Biochemist: The target is human lysosomal thioesterase PPT2: SYKPVIVVHGLFDSSYSFRHLLEYINETHPGTVVTVLDLFDGRESLRPLWEQVQGFREAVVPIMAKAPQGVHLICYSQGGLVCRALLSVMDDHNVDSFISLSSPQMGQYGDTDYLKWLFPTSMRSNLYRICYSPWGQEFSICNYWHDPHHDDLYLNASSFLALINGERDHPNATVWRKNFLRVGHLVLIGGPDDGVITPWQSSFFGFYDANETVLEMEEQLVYLRDSFGLKTLLARGAIVRCPMAGISHTAWHSNRTLYETCIEPWLS

The starting design is an antibody Fv: VH: QVQLVQSGAEVKKPGSSVKVSCKASGGTFSNYAISWVRQAPGQGLEYLGYIIPIYGTTNYNEKFKGRVTITADKSTSTAYMELSSLRSEDTAVYYCARGSKYFDWTPYYMDVWGQGTMVTVSS VL: DVVMTQSPLSLPVTLGQPASISCRSSQSLVHSDGNTYLYWFQQRPGQSPRRLIYKVSNRDSGVPDRFSGSGSGTDFTLKISRVEAEDVGVYYCMQGTYWPPTFGQGTKLEIK

Backbone model:
Amino acid sequence: SYKPVIVVHGLFDSSYSFRHLLEYINETHPGTVVTVLDLFDGRESLRPLWEQVQGFREAVVPIMAKAPQGVHLICYSQGGLVCRALLSVMDDHNVDSFISLSSPQMGQYGDTDYLKWLFPTSMRSNLYRICYSPWGQEFSICNYWHDPHHDDLYLNASSFLALINGERDHPNATVWRKNFLRVGHLVLIGGPDDGVITPWQSSFFGFYDANETVLEMEEQLVYLRDSFGLKTLLARGAIVRCPMAGISHTAWHSNRTLYETCIEPWLS
Amino acid sequence: QVQLVQSGAEVKKPGSSVKVSCKASGGTFSNYAISWVRQAPGQGLEYLGYIIPIYGTTNYNEKFKGRVTITADKSTSTAYMELSSLRSEDTAVYYCARGSKYFDWTPYYMDVWGQGTMVTVSS
Amino acid sequence: DVVMTQSPLSLPVTLGQPASISCRSSQSLVHSDGNTYLYWFQQRPGQSPRRLIYKVSNRDSGVPDRFSGSGSGTDFTLKISRVEAEDVGVYYCMQGTYWPPTFGQGTKLEIK
């Protein structure tokens, strides 16, 4: 039998978005118990990410308890950040495959329709004024906003991303790293035609330097310092990179070729 | 420097399949995207799809989905494009082209092109 | 799919004179990262395409400086400051901002 699969959705999203993914899993892995967590839907996905992590933690505990052999996580977009924090804060998780589906793992520095809807006069160059304030940090979008031109403000103000990345000192950092390293595989999925995640390489732990040149995962300080375990995971052969062009942000969970190539092999 | 050398011209009957090869020499292959583009006689260029050999990832233009399959053999530095259920309108020169490497991982850069392979579909 | 429209489709030109080729897209080619993924290719008679310009205005290595690209949003231009005999061929614009990449119809440059 197959391990249960837990699905965590993204910003302004709900469980219905994953209907095609559920069909694909049922076809290739019949009998698999798949739970799409129906928490923080729609506008509730704007709540602070630590609040979402707490709520999702409470939802996954009974699922994991019923599956001592392990579970898999499929986490989409913003949901991938929720899932990474879950793996850090839970000393008792039993996650084998953590599948990060086009998630802004190193942050976001891009104009989107969602940002313009929420902050109508904003541009990526000025959003730091909102996001790096205590009021701004009450919105999930700002919890992973990462302006490469205001790195000192990011490091000081980020209540979520800078902490889970180990970019700011935290007394729990050693424990979080230990917990995260218990994952069996980290599967990174994304691509250049996403259109929302900016830089799209954020899904692979790449990000801009101060000149907006993308540095890959192995060039990032958080990797070099192994602050939350990326270097250890890569050396262990536990990181799978699966880039795919031609898929827009809302299509990652509804593309059969993407599923068969990047997801299916990790749902043992 | 790097060159893409394609297999020779082919004449095929309608309903059959063709498989065109594209071998990279004089440079690295596996971590570049390899794209396929065709050009019907006297016509413009049409994008078919790509493969990234090191990751095994592919995607196809919807117009050809279900008929085109792109594969790669990393050990021989060779990509393949197979088109099935051939029709007379599939008569074209088929090109492979190398996409970007490093950070960009995009098939659209197409900085190096193969010499082209003429596929003629006639009854 | 994004439609790329070139004009003119046929461009007879006198040696040494300038040439200009227009390319228009059916929607803005500005990506969320701020880049514009617009490319120009040259196809000489009997040869495979050769990339000339990437991201609107960046000339590839080995491309003569008489070739230049410009434009923004939906309107783009390739200019040849002084046409030479080896410039004969078909020129294509292509967008790479949206899947799938799409090409203009081509502009055939000929010497009068």

How does it sit on PPT2?

Structural biologist: The complexes are computer models, so every contact and binding outcome is a prediction. Numbering is sequential along each chain; H: and L: mark heavy and light residues, and target residues have no prefix.

CDR-H2 lies along R241 to A245, where H:Y50, H:T57 and H:N59 hydrogen-bond to the target backbone. In CDR-H3, H:W105 rests against W200, F204 and P243, while H:F103 meets V214 and E216. The light chain reaches G195, T198, A245 and G246.

Biochemist: What does H:T58P do?

Structural biologist: H:T58 only grazes M244 and T257. The variant is predicted to bind far more weakly, with no reliable pose. Proline may distort the backbone between the hydrogen-bonding H:T57 and H:N59.

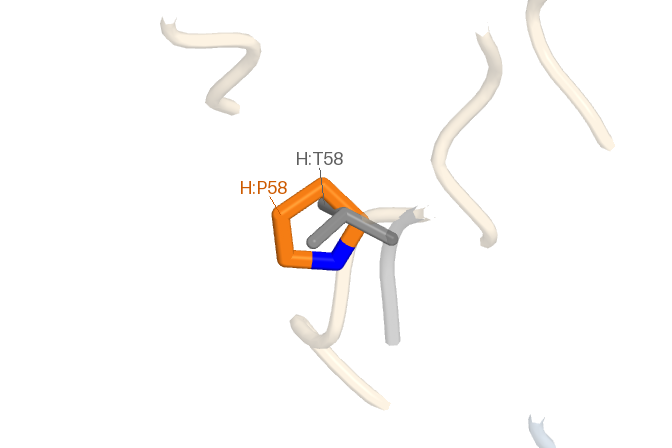
H:T58P is shown with no target residue in range; close-ups color old side chains gray, new ones orange and target residues blue. The close-ups each come from a single predicted structure, whose polar contacts are dashed; the discussion ignores those that don't recur across predictions.

Biochemist: What about H:I54E, H:T58A, H:N59H, H:Y102W and H:W105S together?

Structural biologist: H:I54 has no stable contact, H:T58 little, and H:Y102 just brushes E219. H:N59 bonds to A245, and H:W105 covers W200, F204 and P243. The set is predicted to boost binding greatly and becomes the working design. H:W102 takes over that hydrophobic patch, H:S105 skims P192, and H:H59 keeps the bond while meeting M244 and G246. Tryptophan may reach the patch better from its new position, though no edit is isolated.

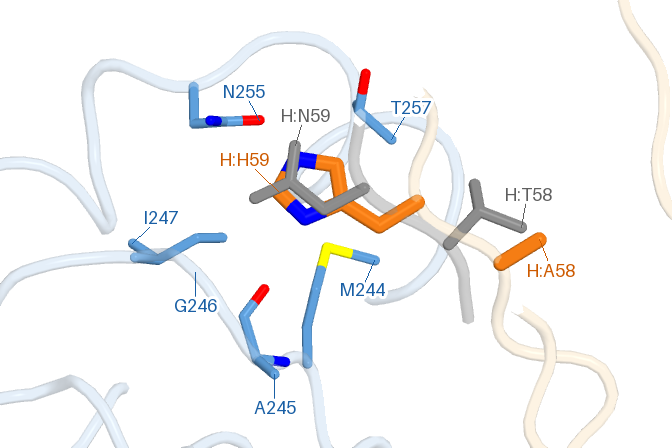
H:N59H and H:T58A are shown near M244, A245, G246 and T257.

Biochemist: And H:H59Q, H:F103V, H:S105Y, L:H31E and L:W99L?

Structural biologist: H:H59 spans M244 to G246, H:F103 contacts Q201 and V214 to E216, and H:S105 skims P192. L:H31 bonds to P192 and D193, and L:W99 leans on G246. Predicted binding is much weaker, and the pose is uncertain. Shrinking two aromatics and putting glutamate beside acidic D193 could both contribute.

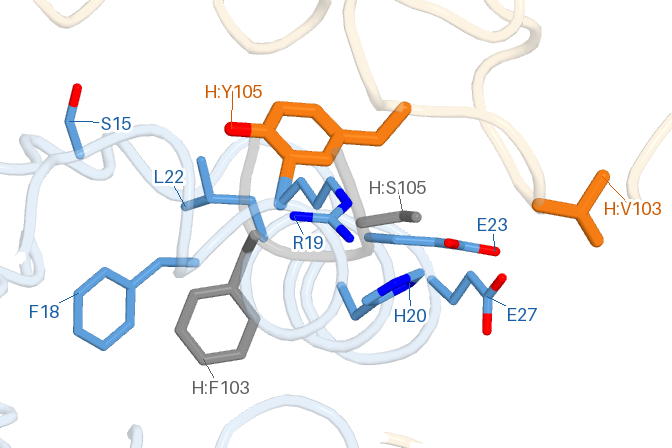
H:F103V and H:S105Y appear near F18, R19 and E23, with the old binder overlaid on the new pose.

Biochemist: How about H:H59F, H:W102F, H:F103I and H:T106Y?

Structural biologist: H:H59 bonds to A245, H:W102 covers the W200 patch, H:F103 lies against V214, and H:T106 meets P192. These edits are predicted to diminish binding sharply, leaving no dependable placement. Phenylalanine cannot make histidine's hydrogen bond, and smaller side chains at H:102 and H:103 may cover too little surface.

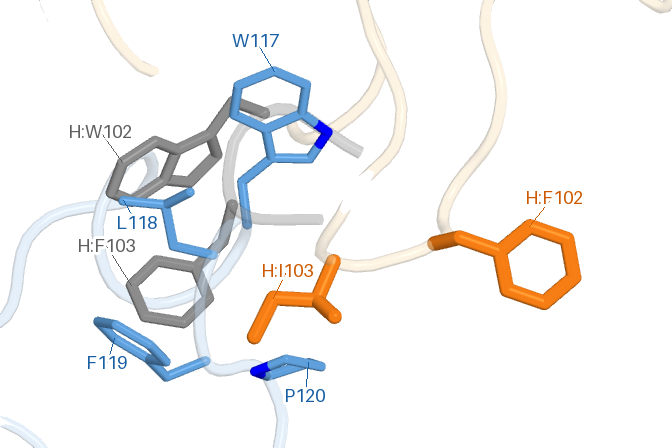
H:F103I and H:W102F appear near W117 to P120, with the old binder overlaid on the new pose.

Biochemist: What happens with H:T57V and H:H59N?

Structural biologist: H:T57 touches C242 and T261 and bonds to the P243 backbone; H:H59 bonds to that of A245. The pair is predicted to bind far more weakly, without a trustworthy pose. Valine has threonine's shape but lacks its hydroxyl, which may be the costly loss.

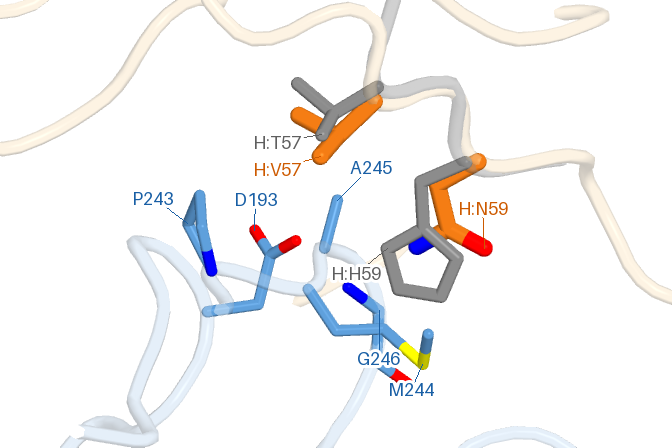
H:H59N and H:T57V appear near P243 to G246, with the old binder overlaid on the new pose.

Biochemist: And H:T57I with H:H59N?

Structural biologist: The same P243 and A245 bonds are involved. Again the edits are predicted to diminish binding greatly, and the placement is unresolved. Isoleucine also lacks a hydroxyl, although neither variant separates that from H:H59N.

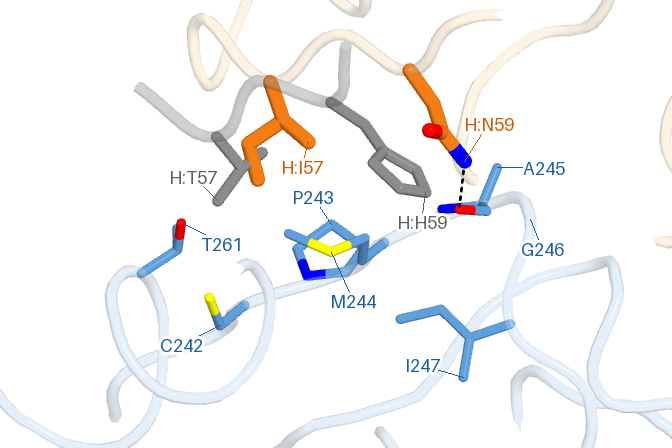
H:H59N and H:T57I are shown with C242 to I247 and T261.

Biochemist: What of H:A33Y, H:H59N, L:H31R, L:S32Y and L:Y98R?

Structural biologist: H:A33 and L:Y98 make no lasting contact. H:H59 bonds to A245, L:H31 bonds to P192 and D193, and L:S32 touches G195. This variant is predicted to bind far more tightly and becomes the working design.

L:R31 keeps the P192 bond and forms a salt bridge with D193. L:Y32 lies across G195, V196 and T198 and bonds to the I197 backbone. H:Y33 reaches A245, and H:N59 retains the bond there. Charge pairing and broader loop coverage plausibly help together. Since H:H59N is tolerated here, losing H:T57 looks the likelier problem in the previous two variants.

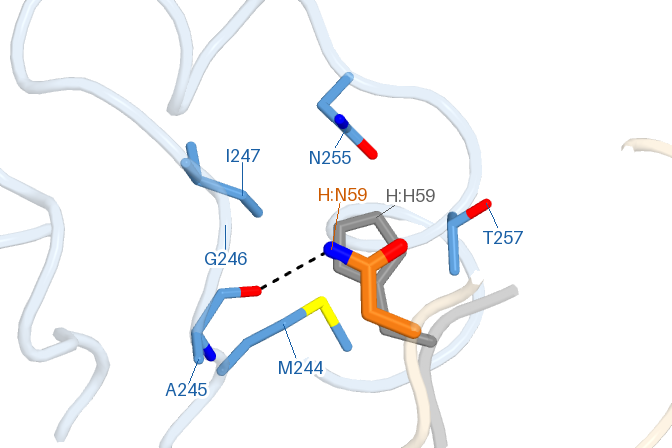
H:H59N is shown with M244 to I247, N255 and T257.

Biochemist: What do H:N31T and L:R98Y do?

Structural biologist: H:N31 has no regular partner, and L:R98 merely brushes D193. Predicted binding is essentially unchanged, so neither edit is kept. Neither new residue engages the target, suggesting that this arginine contributes little.

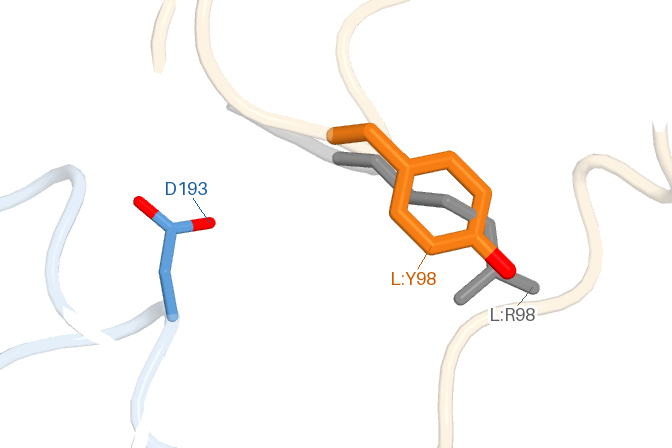
L:R98Y is shown with D193.

Biochemist: And H:G56D with L:K55Q?

Structural biologist: Neither original residue holds a contact. The variant is predicted to bind slightly more weakly. H:D56 grazes T261, and H:S105 loses a bond to Q201, but packing is gained elsewhere, so the cause is unclear.

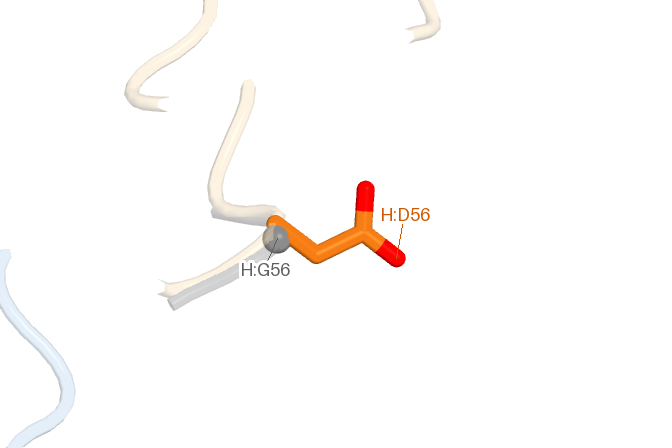
H:G56D is shown with no target residue close enough to draw.

Biochemist: How does H:Y50I with L:R98Y fare?

Structural biologist: H:Y50 presses against A245 and bonds to its backbone, while L:R98 brushes D193. The pair is predicted to boost binding, and both edits enter the working design. H:I50 still touches A245, without the bond. H:S105 gains a bond to W200, and H:P107 meets P192. L:R98Y looked neutral earlier, which points tentatively to H:Y50I; a smaller side chain may let the neighboring loop settle.

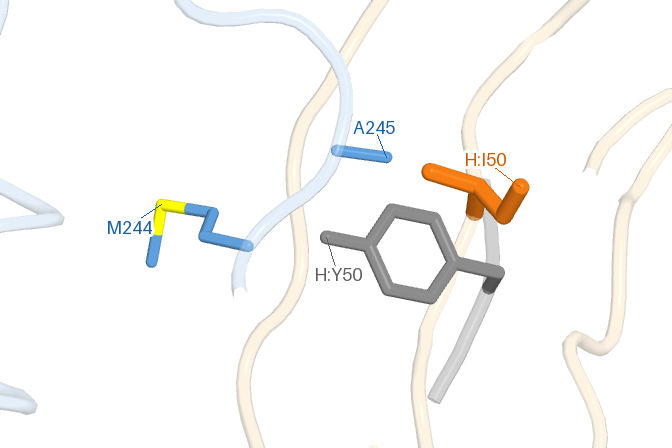
H:Y50I is shown beside M244 and A245.

Biochemist: What about H:P107N alone?

Structural biologist: H:P107 rests on P192. The variant is predicted to bind about as tightly, and proline stays. H:N107 makes no persistent contact, but H:Y33 and H:Y108 now reach P192, perhaps compensating.

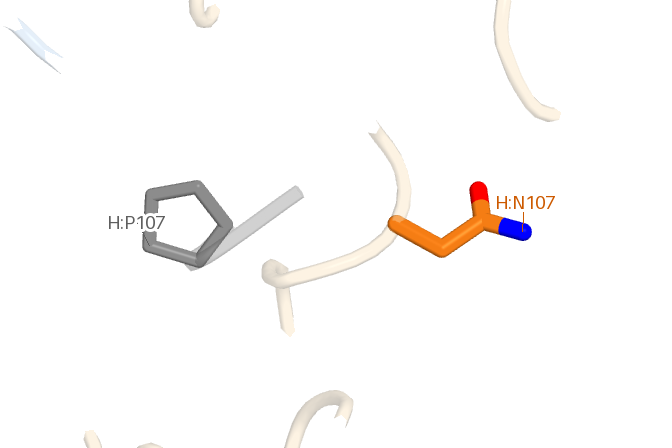
H:P107N is shown with the old binder overlaid on the new pose and no target residue in range.

Biochemist: And H:W102Y?

Structural biologist: H:W102 spans W200, F204, R241 and P243. Tyrosine is predicted to diminish binding. It retains only P243, and nearby contacts with L215 and W200 also disappear. This broad patch appears to need the larger indole ring.

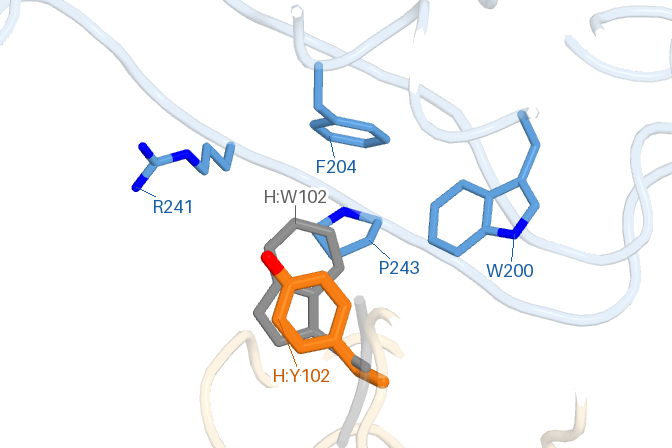
H:W102Y is shown with W200, F204, R241 and P243.

Biochemist: What comes of H:S30N, H:N31T and L:D33T?

Structural biologist: None of the three consistently touches PPT2. Predicted binding holds level, and the working design stands. The replacements make no steady contact either, which probably explains it.

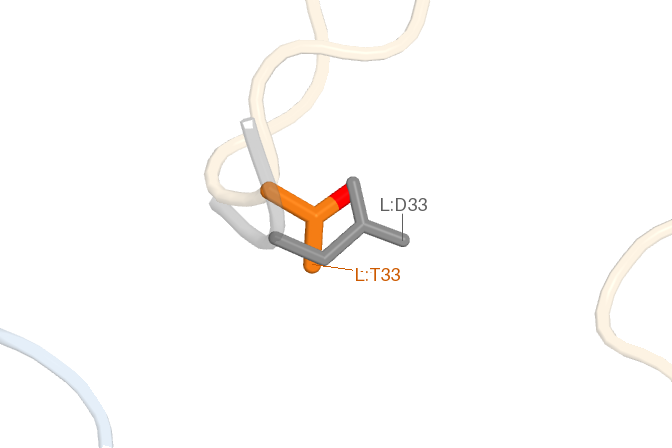
L:D33T is shown with no target residue in range.

Biochemist: Suppose H:N31T and L:D33T come with H:E54D?

Structural biologist: H:E54, like the other two, lacks a stable partner. This combination is predicted to bind a little more weakly. L:T33 just reaches T198, and H:D54 remains unengaged, so the contacts do not explain the dip.

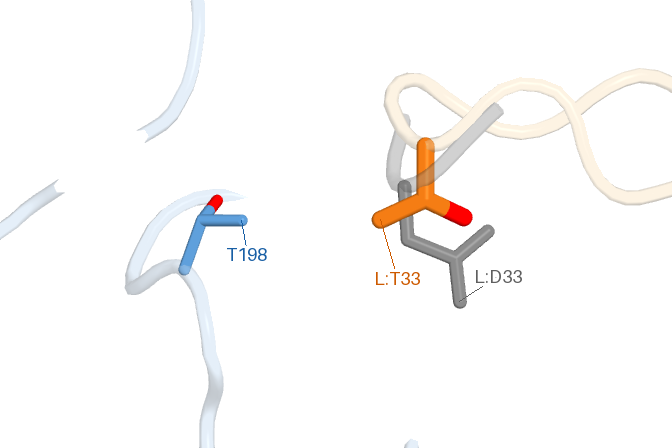
L:D33T is shown with T198.

Biochemist: And H:N31T and L:D33T with H:A58I?

Structural biologist: Only H:A58 touches the target, lightly, at M244 and T257. The edits are predicted to diminish binding slightly. H:I58 grazes the same residues, and L:R31 shifts its backbone bond from P192 to D193. Extra bulk may nudge the fit, but that is uncertain.

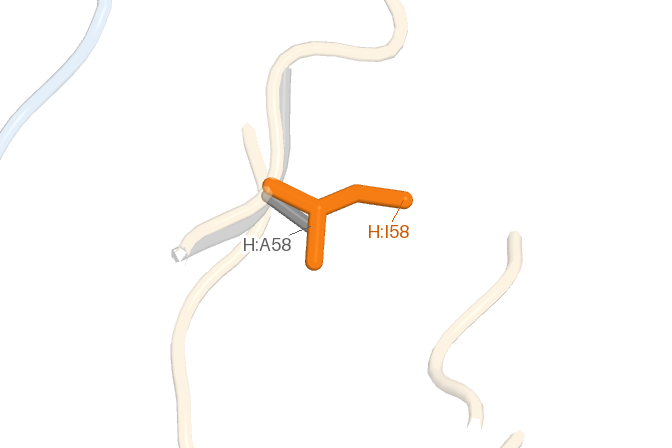
H:A58I is shown with no target residue near enough to draw.

Biochemist: Which design comes out best overall?

Structural biologist: The working design formed by adding H:Y50I and L:R98Y: VH: QVQLVQSGAEVKKPGSSVKVSCKASGGTFSNYYISWVRQAPGQGLEYLGIIIPEYGTANYNEKFKGRVTITADKSTSTAYMELSSLRSEDTAVYYCARGSKWFDSTPYYMDVWGQGTMVTVSS VL: DVVMTQSPLSLPVTLGQPASISCRSSQSLVRYDGNTYLYWFQQRPGQSPRRLIYKVSNRDSGVPDRFSGSGSGTDFTLKISRVEAEDVGVYYCMQGTYWPPTFGQGTKLEIK

Relative to the start, it carries H:A33Y, H:Y50I, H:I54E, H:T58A, H:Y102W, H:W105S, L:H31R and L:S32Y. It is predicted to bind far more tightly, with a confidently modeled interface.

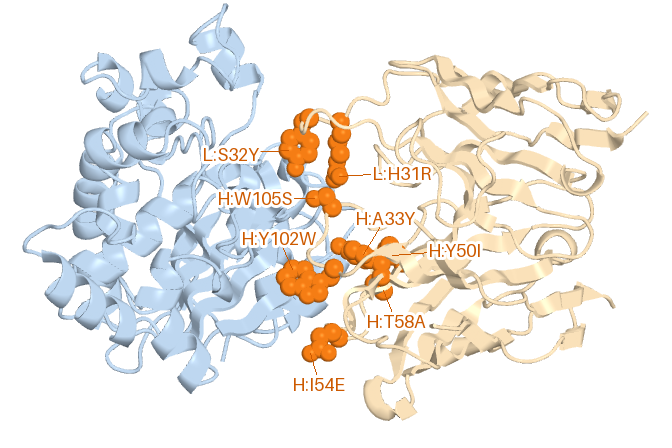
The final complex shows the target in pale blue, the binder in pale orange and side chains differing from the start as orange spheres.

Biochemist: So what does PPT2 want from a binder?

Structural biologist: The predictions favor tryptophan at H:102 over W200, F204, R241 and P243, with H:F103 against Q201 and V214 to E216, and a small polar H:S105 bonding to W200 and Q201. Along P243 to G246, they favor H:T57 and H:N59 as hydrogen-bond partners for the backbone, flanked by packing from H:I50, H:Y55 and L:W99. At P192 to T198, they favor a positive L:R31 facing D193 and an aromatic L:Y32 across the loop, though those arrived together.

They argue against proline at H:58, a smaller ring at H:102 and, on evidence from combined edits, a nonpolar H:57, an aliphatic H:103 or an acid facing D193.